User: The target is a DNA-binding helix-turn-helix protein from Anaerococcus, possibly just one domain of it.

Target sequence: MLNENIKRLRKEKGFTQKDLAVKVGVSITFISQIENGISKPSDENLKKIADVLGVTVNELEKEKSLSPIEELLSLLIELTEKEIIKWDVTVYELDDISISTTINDVNYYLQFNPYRNAKSDSNYIYFNELQYNPENETEYNLLKKLYETIMMFHNIDGNIYKSISDLKSLLNEEEKE

Starting minibinder: MSEEEVKEIVKRFRRRTREIVEKYGVANKEKFKKEMEKLLEELEEIKKKAKDPKSVKLFQPGLFFMKGYYNDLLRQ

Predicted complex (target, then binder):
């Protein structure tokens, strides 16, 4: 909402709350109250905030709509949280897991492993011969949330897999040179 | 084929896929493509020998995994 948009855009500009307060001409406390939804800025201060953040007031007040892929991922997360869909999780090795489900004859395949080297691994969701790789932090975080939600229901602790990956990296460094 | 045999075959092919990705990736697209196509054909041939419907379905985690990396190359 408005408070979330102000906080997000401030961070995108690299501003601290103090930086924004100085540039707008208000107290740091007032910026903090606005971003936490405790206080609503006047129309005059809203225009100043929008100007400093490089957007229009309409853009600042606009509720963010979900892209089609963001909506898909959000629905898959909700269906998983409510246990309406079940995922097939197959462990080939402790750090090599297959994640898939079938919904209305459509196969969904999730490739996600935050604990392997990102350069060599793709993170995506595959369905209906369409592969979607996240293109921004929001999409990545939704894919990550889906993965974490699925793993929770299968009692798989991601910290164990991270530890294994880290220890294997030490073994590979011993083979350096 | 038993379930364990298929699982072990799929595990091996998933490992080989990661090795190809690490060795070639986007740095050598032509070699990456050739190796992945050979690997996909090899797994498809093994799947054909497993006439049983349950065994055939167990190959999907291998095929989707390999196709995922192959498709990433095509997107570039």
């Amino acid at each position: 909402m408005l408070n979330e948009n102000i906080k997000r855009l401030r961070k995108e500009k690299g501003f601290t709350q103090k930086d924004l307060a100085v540039k707008v001409g208000v107290s740091i406390t007032f910026i903090s109250q606005i971003e936490n939804g405790i206080s609503k800025p006047s129309d005059e201060n809203l225009k100043k905030i929008a100007d400093v953040l490089g957007v229009t007031v309409n853009e600042l007040e606009k509720e963010k709509s979900l892209s089609p892929i963001e909506e898909l991922l959000s629905l898959l997360i909700e269906l998983t949280e409510k246990e309406i869909i079940k995922w097939d999780v197959t462990v080939y090795e402790l750090d090599d897991i297959s994640i898939s489900t079938t919904i209305n004859d459509v196969n969904y395949y999730l490739q996600f492993n935050p604990y392997r080297n990102a350069k060599s691994d793709s993170n995506y969701i595959y369905f209906n011969e369409l592969q979607y790789n996240p293109e921004n932090e929001t999409e990545y975080n939704l894919l990550k949330k889906l993965y974490e939600t699925i793993m929770m229901f299968h009692n798989i602790d991601g910290n164990i897999y991270k530890s294994i990956s880290d220890l294997k990296s030490l073994l590979n460094e011993e083979e350096k040179e | 084929m038993s379930e364990e045999e298929v699982k072990e075959i799929v595990k091996r092919f998933r490992r080989r896929t990661r090795e190809i990705v690490e060795k070639y990736g986007v740095a050598n697209k032509e070699k990456f493509k050739k190796e992945m196509e050979k690997l996909l054909e090899e797994l498809e041939e093994i799947k054909k020998k497993a006439k049983d419907p349950k065994s055939v379905k167990l190959f999907q985690p291998g095929l989707f995994f390999m196709k995922g990396y192959y498709n990433d190359l095509l997107r570039q």

How does this design sit?

Reply: The structures and binding changes described here all come from computation, not measurement. The binder lays its first and third helices against the target's strands and nearby loops. On helix 1, Lys7, Val10, Lys11 and Arg14 gather around the target's Tyr92, while Arg14, Arg15 and Arg18 form salt bridges in the acidic patch of Glu93, Asp96 and Asp121. On helix 3, Phe64 rests against the target's Tyr109 and Tyr126, and Tyr69, Asp72 and Arg75 make hydrogen bonds to its loops.

User: What happens if we change the binder's lysine 7 to glutamate and valine 10 to tyrosine?

Reply: That candidate ranks worse, so the starting design remains the incumbent. Lys7 lies against the target's Thr90 and Tyr92 and hydrogen-bonds to the Val91 backbone, while Val10 touches Tyr92. The candidate has no reliable placement, and the effects of charge reversal and added bulk cannot be separated.

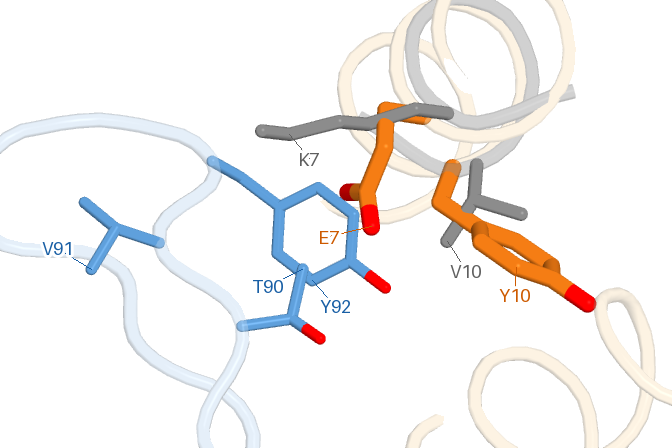
Lysine 7 to glutamate and valine 10 to tyrosine, overlaid on the earlier pose near Thr90, Val91 and Tyr92, with old side chains gray, new ones orange and target residues blue. Throughout, dashed lines are the polar contacts of just the one model drawn; the text goes by what most predictions agree on, which may be fewer bonds.

User: And valine 10 to tyrosine with asparagine 71 to aspartate?

Reply: This also scores below the incumbent, with an uncertain binding position. In the starting design, Asn71 only grazes the target's Gln131. Both candidates put a large ring where valine meets the target's Tyr92, which suggests crowding, but neither isolates that change.

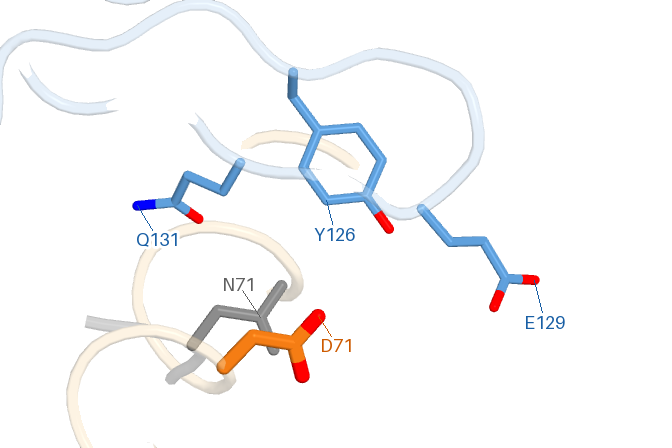
Asparagine 71 to aspartate, overlaid on the earlier pose near the target's Tyr126, Glu129 and Gln131.

User: What about phenylalanine 64 to tyrosine?

Reply: It is predicted to bind far better and becomes the incumbent. The ring keeps its contacts with the target's Tyr109 and Tyr126 and now reaches Asn107 and Glu129. Tyr64 hydrogen-bonds to Glu129's side chain and backbone, and its own backbone bonds to the target's Tyr124. The added hydroxyl probably explains the gain, supplying a polar tip while preserving the aromatic surface. Elsewhere, the binder's Lys7 leaves Tyr92 and pairs with the target's Asp88.

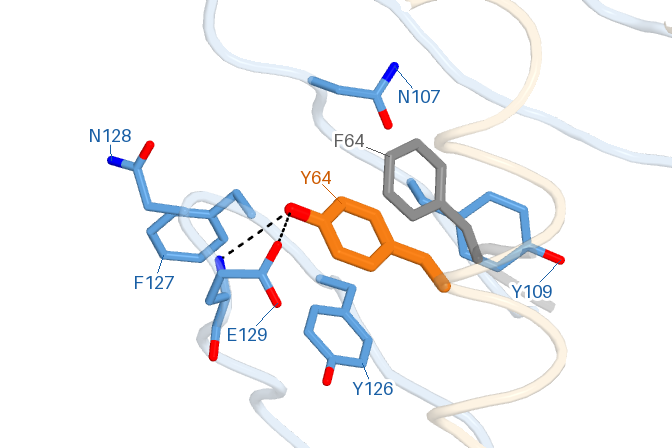
Phenylalanine 64 to tyrosine, with the target's Asn107, Tyr109, Tyr126 and Glu129.

User: How does lysine 67 to arginine fare?

Reply: It ranks far lower than the incumbent. Lys67 lies along the target's Tyr126 and forms a salt bridge with Glu129, whereas this arginine merely brushes Tyr126 and Gln131. The binder's Lys7 also loses its bonds to Asp88 and Thr90. The lost pairings may explain the drop: keeping a charge does not guarantee keeping its partner in a given pose.

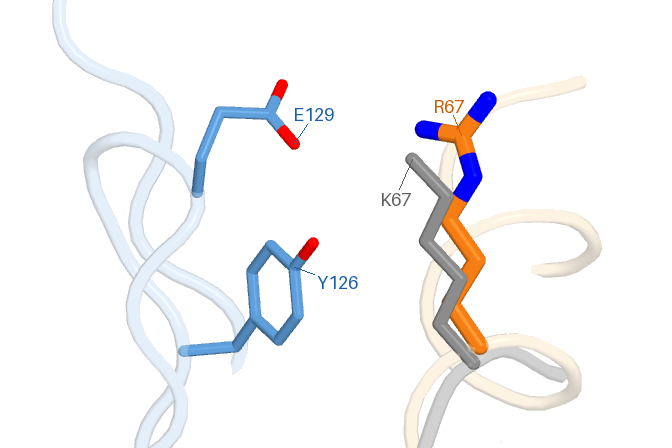
Lysine 67 to arginine, beside the target's Tyr126 and Glu129.

User: Suppose we change glutamate 3 to tyrosine.

Reply: The candidate scores far below the incumbent. Glu3, on helix 1, sits near the target's similarly charged Asp88, so removing its charge might seem helpful. Yet the tyrosine version finds no dependable pose, and the contacts do not explain why.

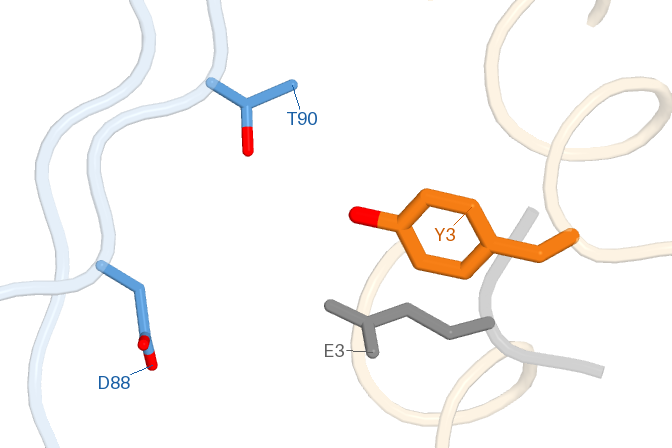
Glutamate 3 to tyrosine, near the target's Asp88 and Thr90.

User: And glutamate 42 to glycine?

Reply: Predicted binding is far worse. Glu42 sits on helix 2 without lasting target contact, but with glycine the complex becomes uncertain. Glycine tends to destabilize helices, so the cost may lie in the binder's own fold.

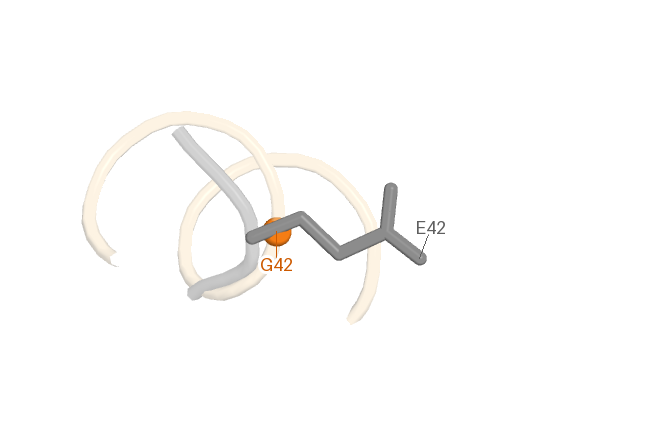
Glutamate 42 to glycine, with no target residue close enough to draw.

User: What does lysine 67 to isoleucine do?

Reply: It ranks far worse, and its placement is unreliable. Isoleucine is shorter, branched and uncharged, so it cannot reproduce lysine's salt bridge to the target's Glu129. Losing that bridge is a plausible cause, as with the arginine candidate.

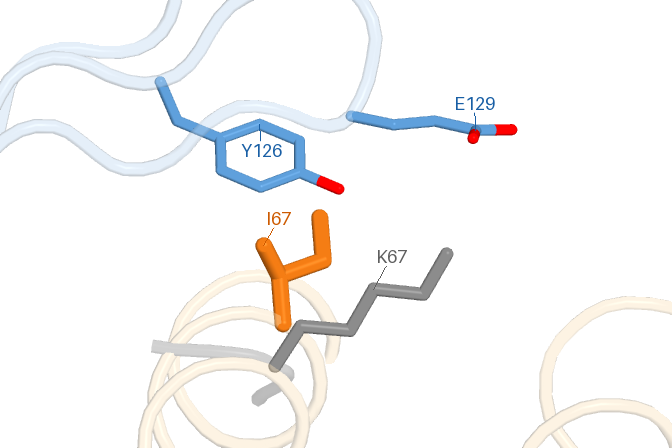
Lysine 67 to isoleucine, beside the target's Tyr126 and Glu129.

User: How about tyrosine 64 to leucine?

Reply: This falls far below the incumbent, with no trustworthy pose. Leucine has neither the ring that meets the target's Tyr109 and Tyr126 nor a hydroxyl for Glu129. Together with the phenylalanine comparison, that suggests the site wants an aromatic side chain with a polar tip.

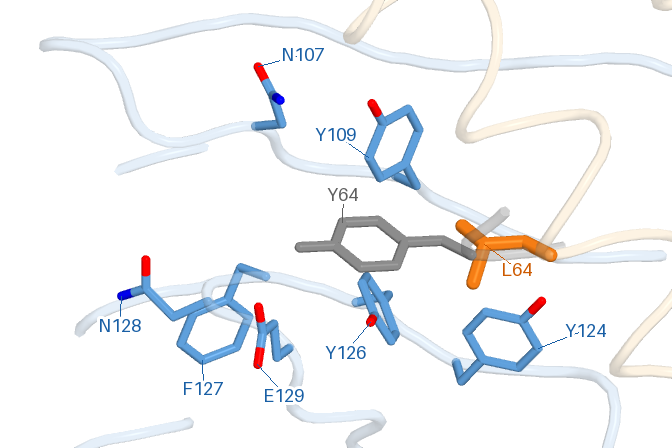
Tyrosine 64 to leucine, among the target's Tyr109, Tyr124, Tyr126 and Glu129.

User: What if lysine 11 and phenylalanine 65 both change to leucine?

Reply: The pair is predicted to bind far worse. In the incumbent, Lys11 rests on the target's Tyr92 and Phe65 on its Tyr109. Leucine may cover those rings less well, but the candidate's position is too uncertain to tell, and either change could be responsible.

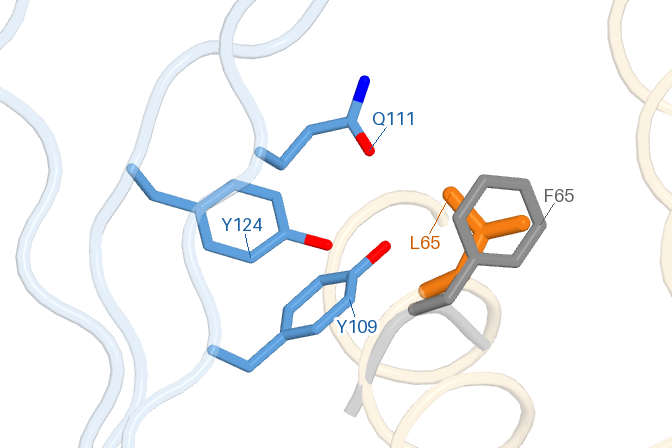
Phenylalanine 65 to leucine, near the target's Tyr109, Gln111 and Tyr124.

User: Consider proline 61 to asparagine with aspartate 72 to asparagine.

Reply: This candidate ranks higher and takes over as incumbent. Pro61, on helix 3, simply touches the target's Ser100, Asn107 and Tyr109. Asn61 keeps the Tyr109 contact and hydrogen-bonds to the other two, which proline's side chain cannot do. Asn72 retains aspartate's bonds to the target's Ser122, Gln131 and Asn133 while shedding a negative charge near an acidic surface. The binder's Lys57 also replaces Lys7 as Asp88's partner and bonds to Thr102. Either change, or both, may help.

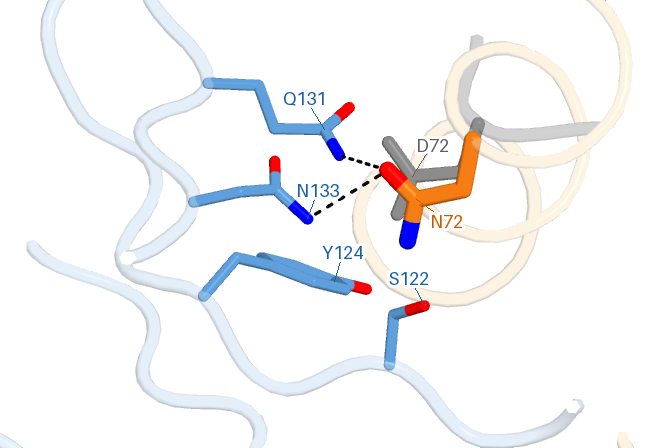
Aspartate 72 to asparagine, with the target's Ser122, Gln131 and Asn133.

User: And glutamate 41 to alanine with tyrosine 69 to arginine?

Reply: They score above the incumbent, and both are carried forward. Position 41, on helix 2, has no persistent target contact either way. Arg69 stays against the target's Ser120 and Asp121 but turns tyrosine's hydrogen bond with Asp121 into a salt bridge. That charge match is a likely contributor, though the alanine's share is unknown.

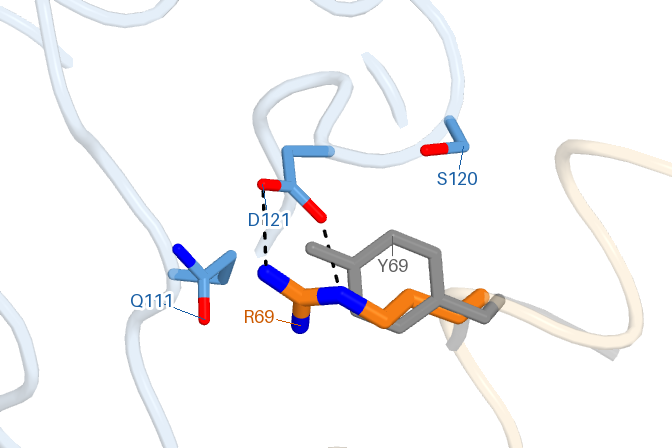
Tyrosine 69 to arginine, near the target's Gln111, Ser120 and Asp121.

User: What about lysine 51 to threonine, lysine 67 to arginine and leucine 73 to isoleucine?

Reply: The candidate ranks about level, so the incumbent stays. Loop position 51 remains off the interface. Leu73 skims the target's Ser120, while Ile73 settles against Asp121. This time Arg67 preserves both the Tyr126 contact and the Glu129 salt bridge, so its fit appears to depend on the surrounding design.

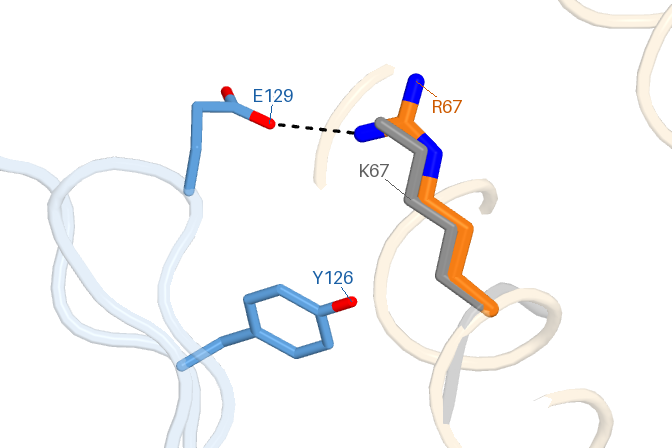
Lysine 67 to arginine, shown with the target's Tyr126 and Glu129.

User: How do methionine 66 to serine, lysine 67 to arginine and arginine 75 to alanine fare together?

Reply: The combination is predicted to bind better and becomes the incumbent. Position 66 has no stable target contact before or after. Arg67 keeps the Glu129 salt bridge but leaves Tyr126, and Ala75 gives up a hydrogen bond to the target's Asn133. Elsewhere, the binder's Arg18 gains a salt bridge to Glu93, Tyr64 gains close contact with Glu129, and Phe65 meets Gln111. The benefit may come from this resettling, but no single change can take credit.

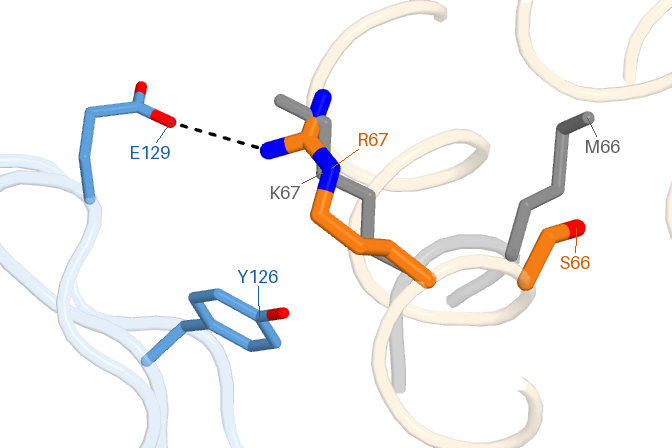
Lysine 67 to arginine and methionine 66 to serine, near the target's Tyr126 and Glu129.

User: And phenylalanine 13 to valine with lysine 38 to glutamate?

Reply: The ranking is essentially unchanged, and neither change is kept. These positions, on helices 1 and 2, stay off the interface. New hydrogen bonds from the binder's Arg14 to Tyr109 and Gln60 to Asn107 bring no clear predicted gain.

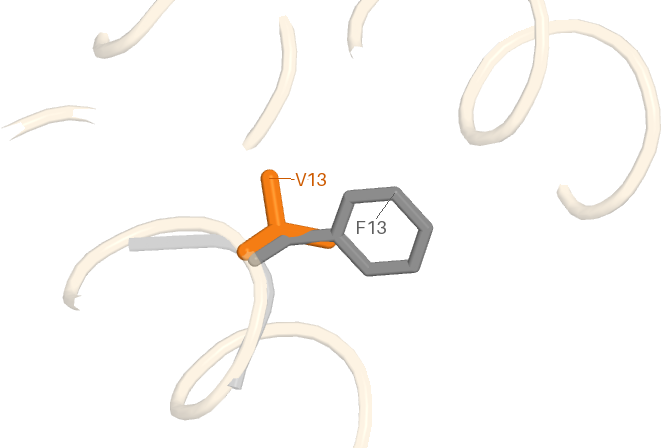
Phenylalanine 13 to valine, with no target residue within drawing range.

User: What happens with isoleucine 20 to leucine and leucine 74 to methionine?

Reply: That scores below the incumbent. Neither position, on helices 1 and 3, holds onto the target before or after, though the binder's Leu73 loses contact with Asp121. Altered packing within the binder is possible, but the contacts leave the cause unclear.

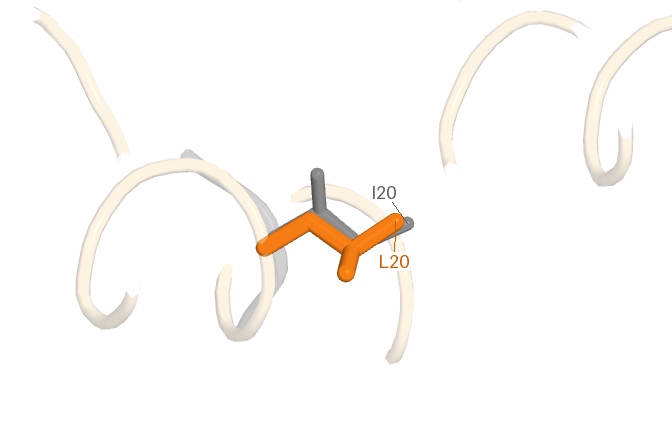
Isoleucine 20 to leucine, with no target residue near enough to show.

User: And glycine 68 to arginine with leucine 73 to methionine?

Reply: This candidate ranks far worse. Gly68 sits lightly against the target's Asp121, Tyr124, Tyr126 and Gln131. Arg68 presses on Tyr126 and hydrogen-bonds to Gln131, but Met73 loses leucine's contact with Asp121. The binder's Arg14 also loses its bond to the Ile97 backbone, and Asn61 parts from Asn107 and Tyr109. A bulky side chain in this tight space may displace the binder, although the methionine could contribute.

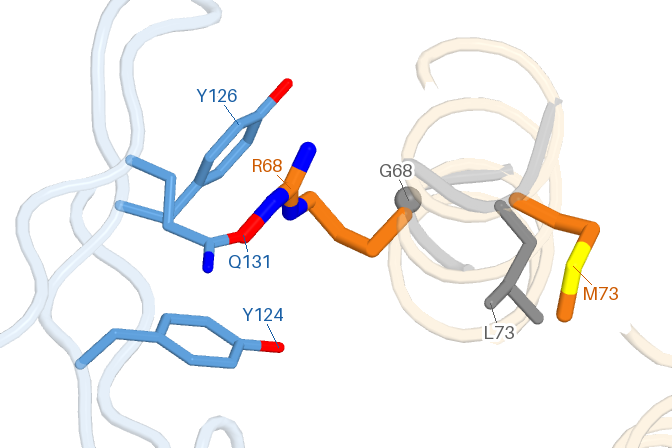
Glycine 68 to arginine and leucine 73 to methionine, with the old binder overlaid on the new pose near the target's Tyr124, Tyr126 and Gln131.

User: Which design comes out best overall?

Reply: The incumbent carrying Ala41, Asn61, Tyr64, Ser66, Arg67, Arg69, Asn72 and Ala75. It ranks far above the starting design, and its interface is predicted with confidence.

Final sequence: MSEEEVKEIVKRFRRRTREIVEKYGVANKEKFKKEMEKLLAELEEIKKKAKDPKSVKLFQNGLYFSRGRYNNLLAQ

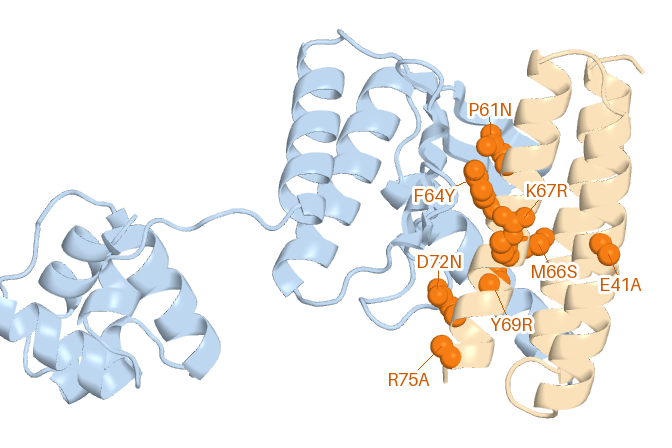
The whole final complex, with the target pale blue, the binder pale orange and side chains that differ from the start as orange spheres.

User: So what does this target want from a binder?

Reply: The predictions favor an aromatic anchor surrounded by polar and positive side chains. The clearest preference is tyrosine at binder position 64, lying against the target's Tyr109 and Tyr126 and bonding to Glu129. Beside it, position 67 appears to need a positive side chain that actually reaches Glu129.

With less direct evidence, they favor asparagines at 61 and 72 for the target's serines and amides, Arg69 for Asp121, and Lys57 for Asp88. On helix 1, the best design retains Lys7, Val10 and Lys11 around the target's Tyr92, with Arg14, Arg15 and Arg18 facing Glu93 and Asp96.

They disfavor leucine at 64, isoleucine at 67, tyrosine at 3 and glycine at 42. Added bulk at 10 or 68 and leucines at 11 and 65 also call for caution, though those changes appear only in combinations.